# Design review: an antibody Fv against AriR

The target is the two-component-system connector protein AriR, from Enterobacteriaceae.

Target sequence: MQTQPIIASLSDKTLENFFSRSGEAMAEEAKLLGDVAQEMLAVGMPLTNKNLIICLIKSLDCAEGVVQADIIRKTLEIVVSHTSDDF

Starting Fv, with heavy chain (HC) and light chain (LC) each numbered sequentially: VH: EVQLVESGGGLVQPGGSLRLSCAASGFTSGNYAFHWVRQAPGKGLEWVAAISSYFGGTYYADSVKGRFTISADTSKNTAYLQMNSLRAEDTAVYYCSRREVNEGFSVWGQGTLVTVSS VL: DIQMTQSPSSLSASVGDRVTITCRASQDVDISVAWYQQKPGKAPKLLIYSDDTLQSGVPSRFSGSRSGTDFTLTISSLQPEDFATYYCQQTSELPLTFGQGTKVEIK

This is the structural model for those sequences.
């Protein structure tokens, strides 16, 4: 499975590389991250890992059911694990 | 054909409240955000608030934070701006726009006038 | 917050003139700029987005450019329908901010 096109616009290429290698195993997480990134652009937020984390945390508060919450949580873990400490 | 129609403006006293609506039609599906932009008489444009369609994140200009609340009903493709504790400086024409990417505002409503006066 | 400082605040020009309006961003960050035309009693109309991309239906006499933190709207040959107020806007970082406007008047 190819990485969502909007993920290629992120400043952090390690995320793009991770999802490119993951194939179908992380398809739901890649789709969610792409949807979040697109909405960040529609709102007017820079596409940074920090802003992605903020938005993912917000979407977790609105999750409908355990399955959606697990997808959001896993996506958040992926972004956090690929984020440098310098904020 | 894409359209945005604002409504709910009017004359209100300081400290009062109004609720504006922005009904969208003719747009394709997808991820988007509603924005409110205002223009005081004889003045320039000021961004006021935004709401994302996907997770409902809300964002406000400092001048309205704590007094205004943006919301949306995605099933009706409609955004709302609840304005409380209104002040004279809130007097403006309020426009809404809907956009899908980090581009300019290509579609605007006609605006709805809010006048805050004793 | 990124402030957009627009100049001039007004200008007078004749039909056929080349008109240039400039916006400067307060910070050296990677932002995109849009340009709007507004006539009295009307909503703004988008002319240019992403610094230099012409919106569909906008005449080719309008163009945009950037140099560092300076963004420019150019009207190559002013027409009678171009007398209006013009605004720039940075579209990339909240709060989204507009320039103060440039009124283009008939000489």
């Amino acid at each position: 499975m190819q990485t969502q096109p909007i993920i290629a616009s992120l400043s952090d290429k390690t995320l793009e590389n991770f999802f490119s290698r993951s194939g179908e195993a992380m398809a739901e997480e890649a789709k969610l991250l792409g949807d979040v990134a697109q909405e960040m652009l529609a709102v007017g937020m820079p596409l940074t890992n920090k802003n992605l984390i903020i938005c993912l945390i917000k979407s977790l508060d609105c999750a409908e059911g355990v399955v959606q919450a697990d997808i959001i949580r896993k996506t958040l873990e992926i972004v956090v694990s690929h984020t440098s400490d310098d904020f | 054909e894409v359209q945005l129609v604002e409504s709910g403006g009017g004359l209100v006293q300081p400290g009062g409240s109004l609720r504006l609506s922005c009904a969208a039609s003719g747009f394709t599906s997808g991820n988007y955000a509603f924005h409110w932009v205002r223009q005081a008489p004889g003045k320039g444009l000021e961004w006021v608030a935004a709401i994302s369609s996907y997770f409902g994140g809300t964002y406000y200009a400092d001048s309205v934070k704590g007094r205004f609340t943006i919301s949306a009903d995605t099933s009706k493709n409609t955004a709302y701006l609840q304005m409380n504790s209104l002040r004279a400086e809130d007097t403006a024409v309020y426009y809404c726009s809907r956009r899908e990417v980090n581009e300019g505002f290509s579609v605007w409503g006609q605006g709805t006038l809010v006048t805050v006066s004793s | 917050d990124i402030q957009m400082t627009q100049s001039p605040s007004s200008l007078s020009a004749s039909v056929g003139d080349r008109v240039t309006i400039t916006c400067r961003a307060s910070q050296d960050v990677d932002i995109s700029v849009a340009w709007y035309q507004q006539k009295p009693g009307k909503a703004p109309k988008l002319l240019i987005y992403s610094d230099d991309t012409l919106q569909s239906g906008v005449p080719s006499r309008f163009s945009g450019s950037r140099s560092g933190t300076d963004f420019t709207l150019t009207i190559s040959s002013l027409q009678p329908e171009d007398f209006a107020t013009y605004y720039c806007q940075q579209t990339s970082e909240l709060p989204l901010t507009f320039g103060q406007g440039t009124k283009v008047e008939i000489k």

All structures and binding outcomes here are computed predictions, not measurements.

## CDR-L3 and the heavy-chain contacts along the target helix

The first mutant is LC E93D. The original glutamate forms a backbone-to-backbone hydrogen bond with G44, in a loop of the target. Predicted affinity rises, and this mutant becomes the reference, the best design so far and the base for further swaps. Aspartate keeps the bond and adds packing against target P46, while HC F55 gains contact with target E39. The charge is unchanged, so the shorter side chain probably just fits better beside the loop.

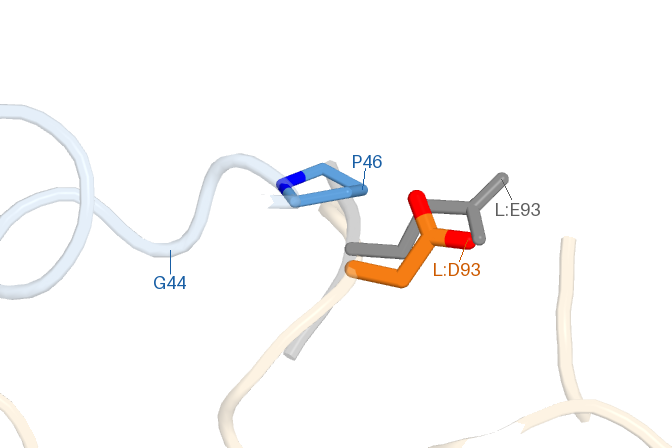
LC E93D beside target G44 and P46, with the old side chain in gray, the new one in orange and target residues in blue. Each close-up shows one of several predicted models, with close polar atoms joined by dashes; the description keeps to bonds found in a majority of the models.

HC N31H/S53R alters CDR-H1 and CDR-H2. HC N31 hydrogen-bonds to target D35 and Q38 and lies against E39, which HC S53 only grazes. Predicted affinity is essentially unchanged, and the reference stays. Histidine reproduces the asparagine's contacts, and HC F55 picks up target S59. Arginine hardly engages target E39, which suggests that a nearby opposite charge is not enough to make a useful salt bridge.

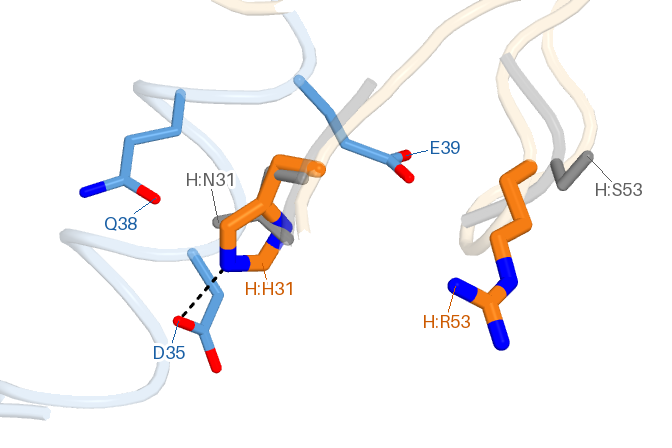
HC N31H/S53R with target D35, Q38 and E39.

HC A50V comes with LC S92H. The alanine has no stable target contact in this reference, and the serine brushes the target loop from G44 to P46. The modelled interface deteriorates sharply, and both swaps are dropped. Valine now meets target V43 and histidine meets P46, but HC N31 loses its hydrogen bonds to target D35 and Q38, along with its packing on Q38. Added bulk at either site may shift the Fv away from the helix.

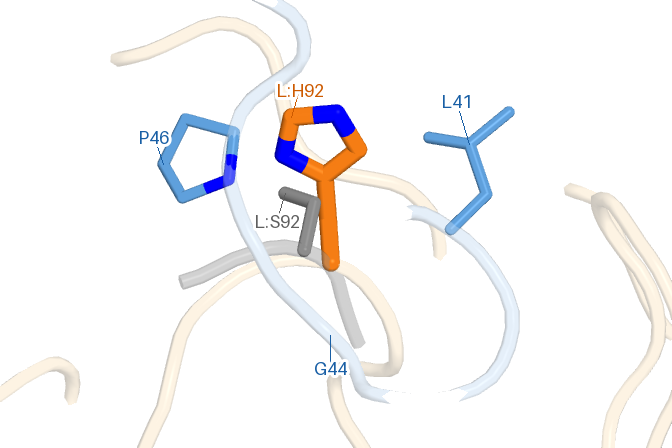
LC S92H with target L41, G44 and P46.

## CDR-H2 and CDR-H3 around target E39 and A42

In HC S52A/V101G, the outgoing serine hydrogen-bonds to target E39, and the valine, in CDR-H3, rests against target Q38 and L41. The mutant is a better predicted binder and becomes the reference. Alanine only skims target E39 and V43, but HC S53 and the backbone of HC F55 take up bonding to E39. Glycine forms a main-chain hydrogen bond with the backbone of target A42.

Some contacts go, including the bond from HC N31 to target Q38 and the packing of LC D93 on target P46. Glycine's flexibility may let CDR-H3 settle closer to the end of the helix, although neither swap can be credited alone.

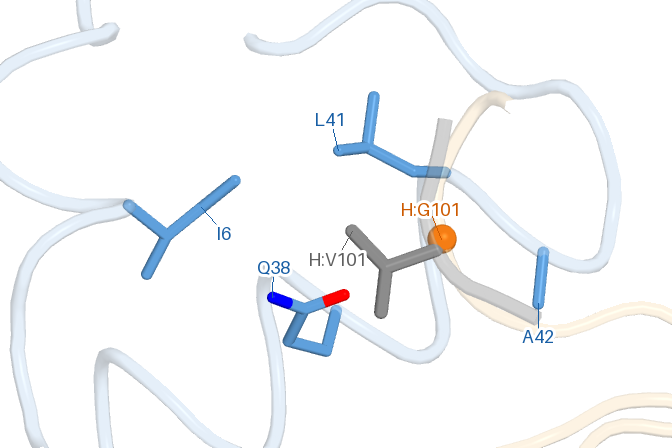
HC V101G with target I6, Q38, L41 and A42.

HC S53T/F55Y changes a serine that bonds to target E39 and a phenylalanine that touches E39 and S59, with its backbone also bonding to E39. The modelled interface improves, and both swaps join the reference. Threonine bonds to target E39 through its backbone. Tyrosine gives up the backbone bond at its own position but spreads across target V36, E39, M40, C55, K58 and S59, and HC Y54 regains contact with target D35. A ring bridging two helical stretches is a plausible source of the gain, though threonine may contribute.

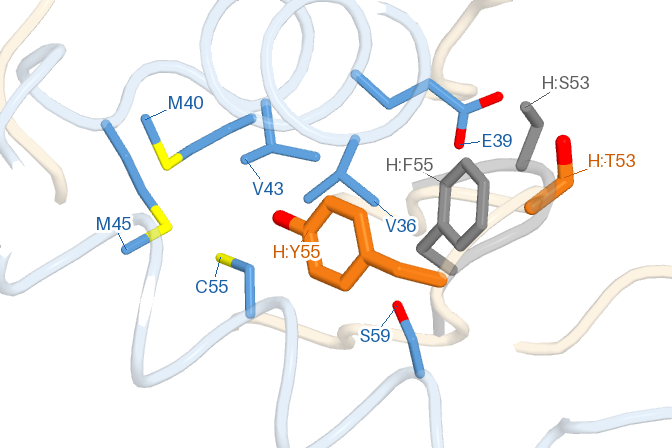
HC S53T/F55Y with target V36, E39, M40, V43, M45, C55 and S59.

HC Y32L/Y55R replaces that bridging tyrosine and a CDR-H1 tyrosine whose backbone bonds to target E39. Predicted affinity falls, so the reference stands. Leucine trades the bond for packing against target Q38 and E39. Arginine makes only a backbone bond to E39, and HC N31 and A50 also lose packing. A flexible, charged side chain probably suits the partly hydrophobic patch beside target K58 poorly, but the leucine may share the blame.

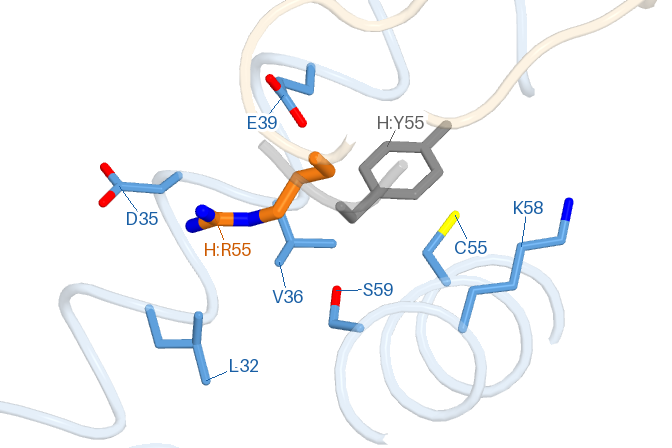
HC Y55R with target L32, D35, V36, E39, C55, K58 and S59.

## CDR-L1, the base of CDR-H3 and the tip of CDR-H2

LC D30G removes a CDR-L1 aspartate that has no lasting contact with the target. The mutant is level with the reference by the score and is not kept. Glycine makes no contact either, as expected for a position outside the interface.

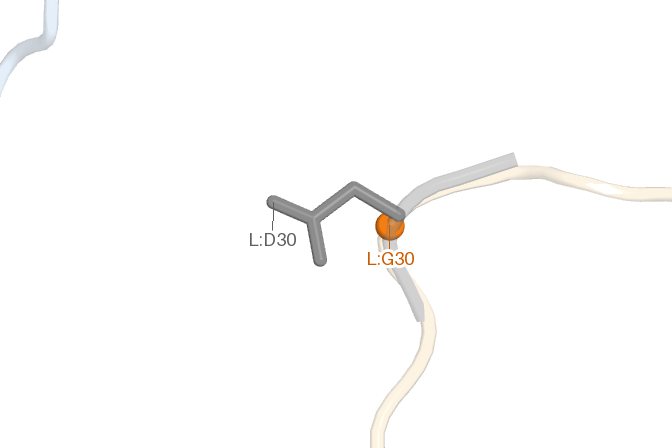
LC D30G, with no target residue near enough to be drawn.

HC R99A is paired with LC T91S. The arginine hydrogen-bonds to the backbone of target L41 and A42 and packs against A42, while the threonine makes only glancing contact with target G44. The result is a predicted loss, and neither swap is retained. Alanine still touches target A42 but cannot supply the arginine's bonds. The backbone bonds from HC G101 to target A42 and from LC D93 to target G44 also disappear, as does HC N102's contact with target L41. Carbonyls at the end of a helix often lack partners, so arginine may serve as their donor, although this pair does not isolate its role.

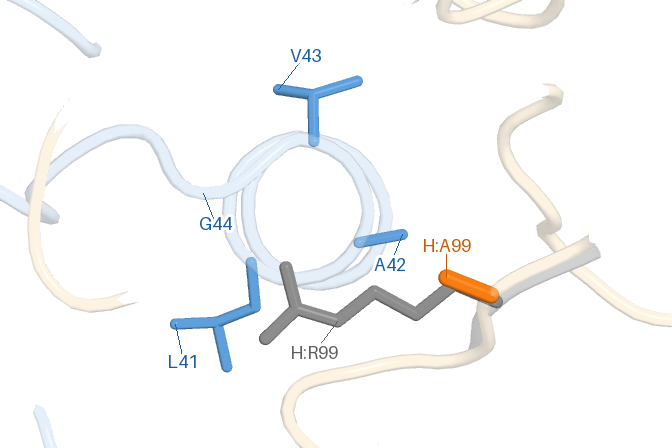
HC R99A with target L41, A42, V43 and G44.

HC Y55V is a single swap of the tyrosine that spans the target from V36 and M40 across to C55, K58 and S59. The mutant is a poorer predicted binder and is set aside. Valine packs only against target S59, with a backbone bond to E39, and HC A50 loses contact with target V43. Being hydrophobic is apparently not enough here: the site seems to need the reach and flat face of a ring.

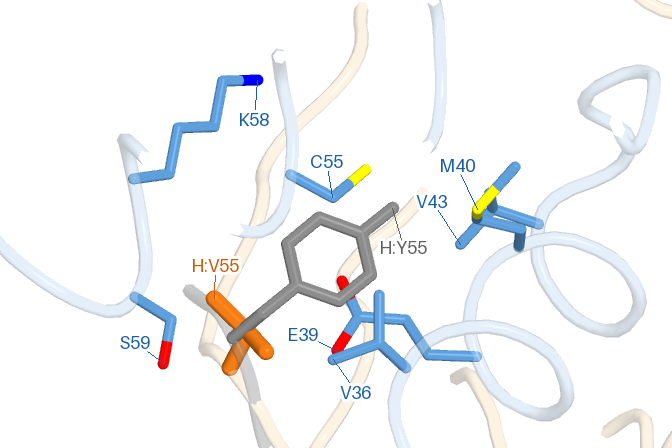
HC Y55V with target V36, E39, M40, V43, C55, K58 and S59.

## The rim along target D35, Q38 and L41

HC N31K exchanges an asparagine that bonds to target D35 and lies against D35, Q38 and E39. Predicted affinity holds steady, and the reference keeps asparagine. Lysine preserves the packing and bonds to target Q38 through its backbone, but the D35 bond is gone. With histidine also tolerated earlier, this position appears to accept varied polar side chains without rewarding positive charge.

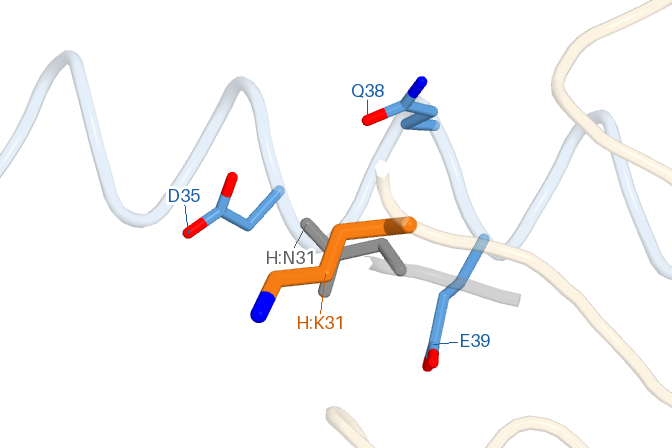
HC N31K with target D35, Q38 and E39.

The next mutant combines HC Y54L with LC I31T. The tyrosine covers target L32, D35, V36 and E39 and bonds to E39 through its backbone, while the isoleucine has no regular target partner. The modelled interface is about as good as before, and neither swap is adopted. Leucine keeps all of the tyrosine's contacts except target L32, and threonine stays off the target. Elsewhere, HC Y55 and LC L94 lose some packing and LC D93 loses its bond to target G44 while gaining P46. Leucine seems to cover enough of the helix to stand in for this ring.

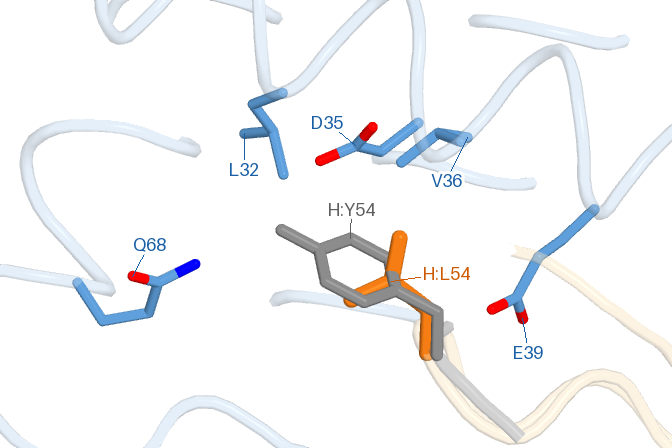
HC Y54L with target L32, D35, V36, E39 and Q68.

HC N102S/S106D alters an asparagine resting on target L41 and a serine with no persistent target contact. There is no clear predicted gain or loss, so the reference remains. The new serine still reaches target L41, and aspartate finds no partner. HC R99 loses its bond to target A42 without evident cost, perhaps because its bond to L41 survives.

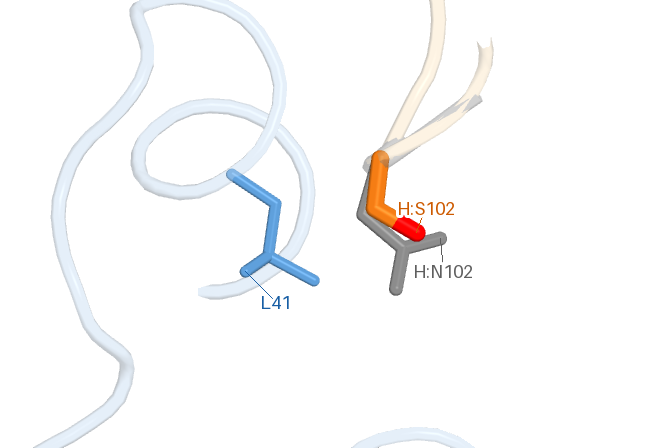
HC N102S with target L41.

HC E100S shortens a glutamate that only skirts target Q38 and A42. The mutant roughly ties the reference by the score and is not carried forward. Serine does add a hydrogen bond to target Q38, but such a bond may be worth little more than the bonds to water that it replaces.

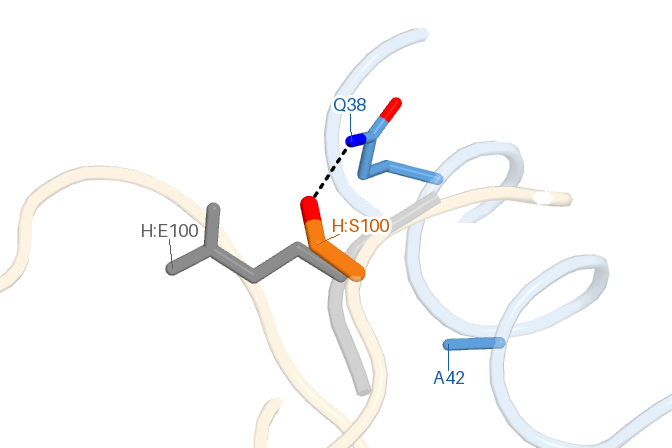
HC E100S with target Q38 and A42.

## The helix end, the G44 loop and the neighboring helix

HC R99A appears again, now with LC S32Y. The arginine holds the backbone of target L41 and A42, whereas the CDR-L1 serine has no settled contact. Predicted affinity falls steeply, and the mutant is discarded. Alanine retains only packing against target A42, HC G101 again loses its bond to that residue, and tyrosine does not engage the target. The missing bonds probably contribute, but the contacts do not explain why this loss exceeds that of the earlier HC R99A pairing.

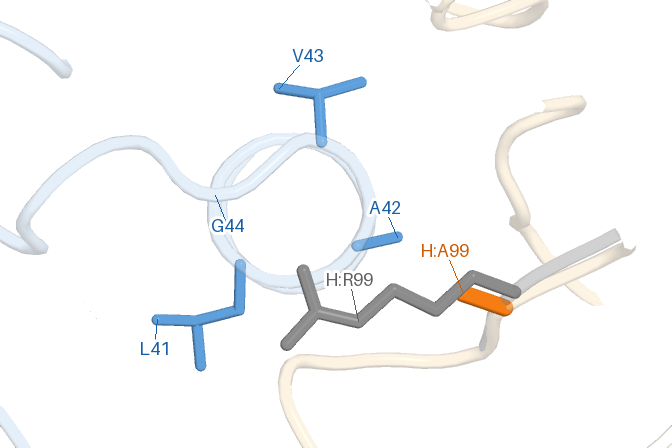
HC R99A shown against target L41, A42, V43 and G44.

HC R99A/E100S replaces the same arginine together with the adjacent glutamate, which lightly touches target Q38 and A42. This mutant is inferior by the score, leaving the reference in place. Serine again bonds to target Q38, while alanine touches A42 without bonding to the target backbone. HC Y55 loses target S59, and LC L94 loses target V43. Because HC E100S alone is neutral, this comparison points to the arginine's removal as the cause.

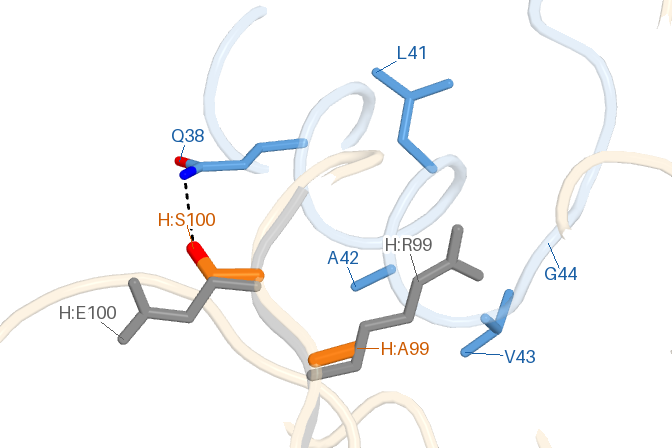
HC R99A/E100S with target Q38, L41, A42, V43 and G44.

HC Y32F is tried with LC L94F. The tyrosine's backbone bonds to target E39, and the leucine sits against target V43 and G44, sharing a main-chain bond with G44. The modelled interface deteriorates, and neither swap is kept. HC F32 loses its bond and only grazes target E39 and A42, while LC F94 extends to target M45 but loses the G44 bond. CDR-H2 contacts also shift: HC T53 loses its bond to target E39 and HC Y54 loses packing, although HC Y55 gains some. The extra packing seems not to repay the disturbed backbone bonds, and either swap could be responsible.

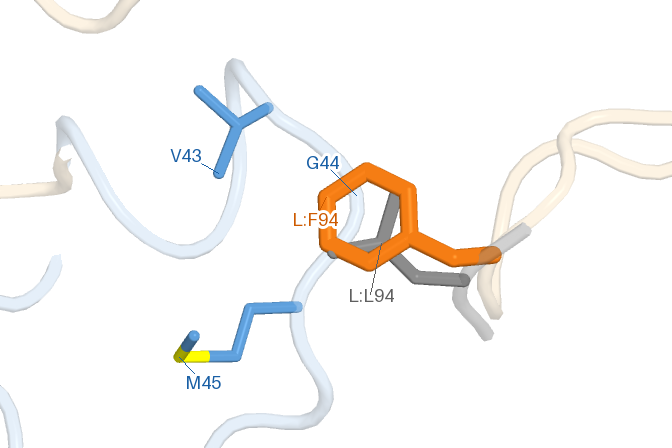
LC L94F with target V43, G44 and M45.

HC A50V/Y55N changes an alanine that, in this reference, sits against target V43, and the tyrosine bridging to target C55, K58 and S59. The predicted loss is large, and the reference is unchanged. No reliable bound arrangement emerges, so there are no new contacts to interpret. Crowding at target V43 combined with loss of the ring would fit the earlier mutants, but this remains conjecture.

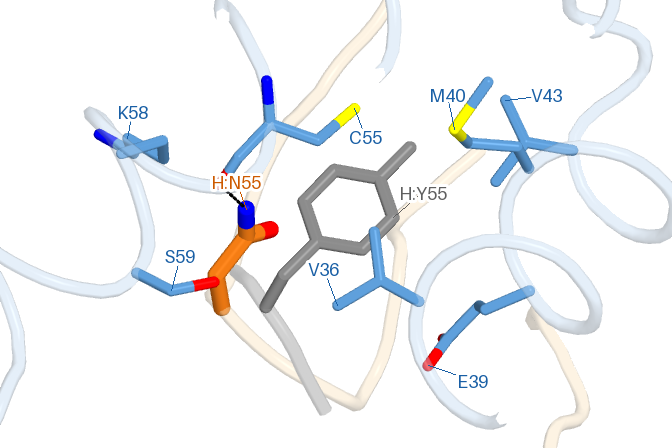
HC Y55N with target V36, E39, M40, V43, C55, K58 and S59.

## The whole interface

The best design carries HC S52A/S53T/F55Y/V101G and LC E93D. It is a far better predicted binder than the starting Fv, and its interface is modelled with moderate confidence.

Final sequence: VH: EVQLVESGGGLVQPGGSLRLSCAASGFTSGNYAFHWVRQAPGKGLEWVAAIATYYGGTYYADSVKGRFTISADTSKNTAYLQMNSLRAEDTAVYYCSRREGNEGFSVWGQGTLVTVSS VL: DIQMTQSPSSLSASVGDRVTITCRASQDVDISVAWYQQKPGKAPKLLIYSDDTLQSGVPSRFSGSRSGTDFTLTISSLQPEDFATYYCQQTSDLPLTFGQGTKVEIK

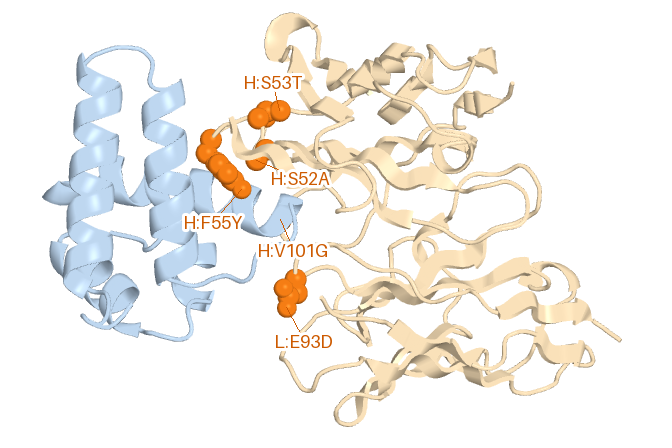
The final complex, with the target in pale blue, the binder in pale orange and side chains that differ from the start as orange spheres.

The predictions favor a binder that grips the target's backbone where the helix ends and the G44 loop begins. That calls for arginine at HC 99, bonding to target L41 and A42. In the best design it is accompanied by glycine at HC 101, bonding to target A42, and by aspartate at LC 93 and leucine at LC 94, whose backbones hold target G44. HC A33, H35 and Y59 surround target V43, but their preferences are untested.

They also favor an aromatic residue at HC 55, with tyrosine giving the broadest coverage between the helical stretches. Target E39 is held by the backbones of HC Y32, T53 and Y54, so loop shape probably matters more there than added positive charge. HC 31, 100 and 102 tolerate other polar residues, HC 54 tolerates leucine, and the CDR-L1 swaps offer no predicted gain.

The clearest things to avoid are removing HC R99 and replacing the HC 55 ring with a small side chain. Arginine at HC 55, added bulk at HC 50 or LC 32, 92 and 94, and changes to HC Y32 also accompany predicted losses, though only in paired swaps.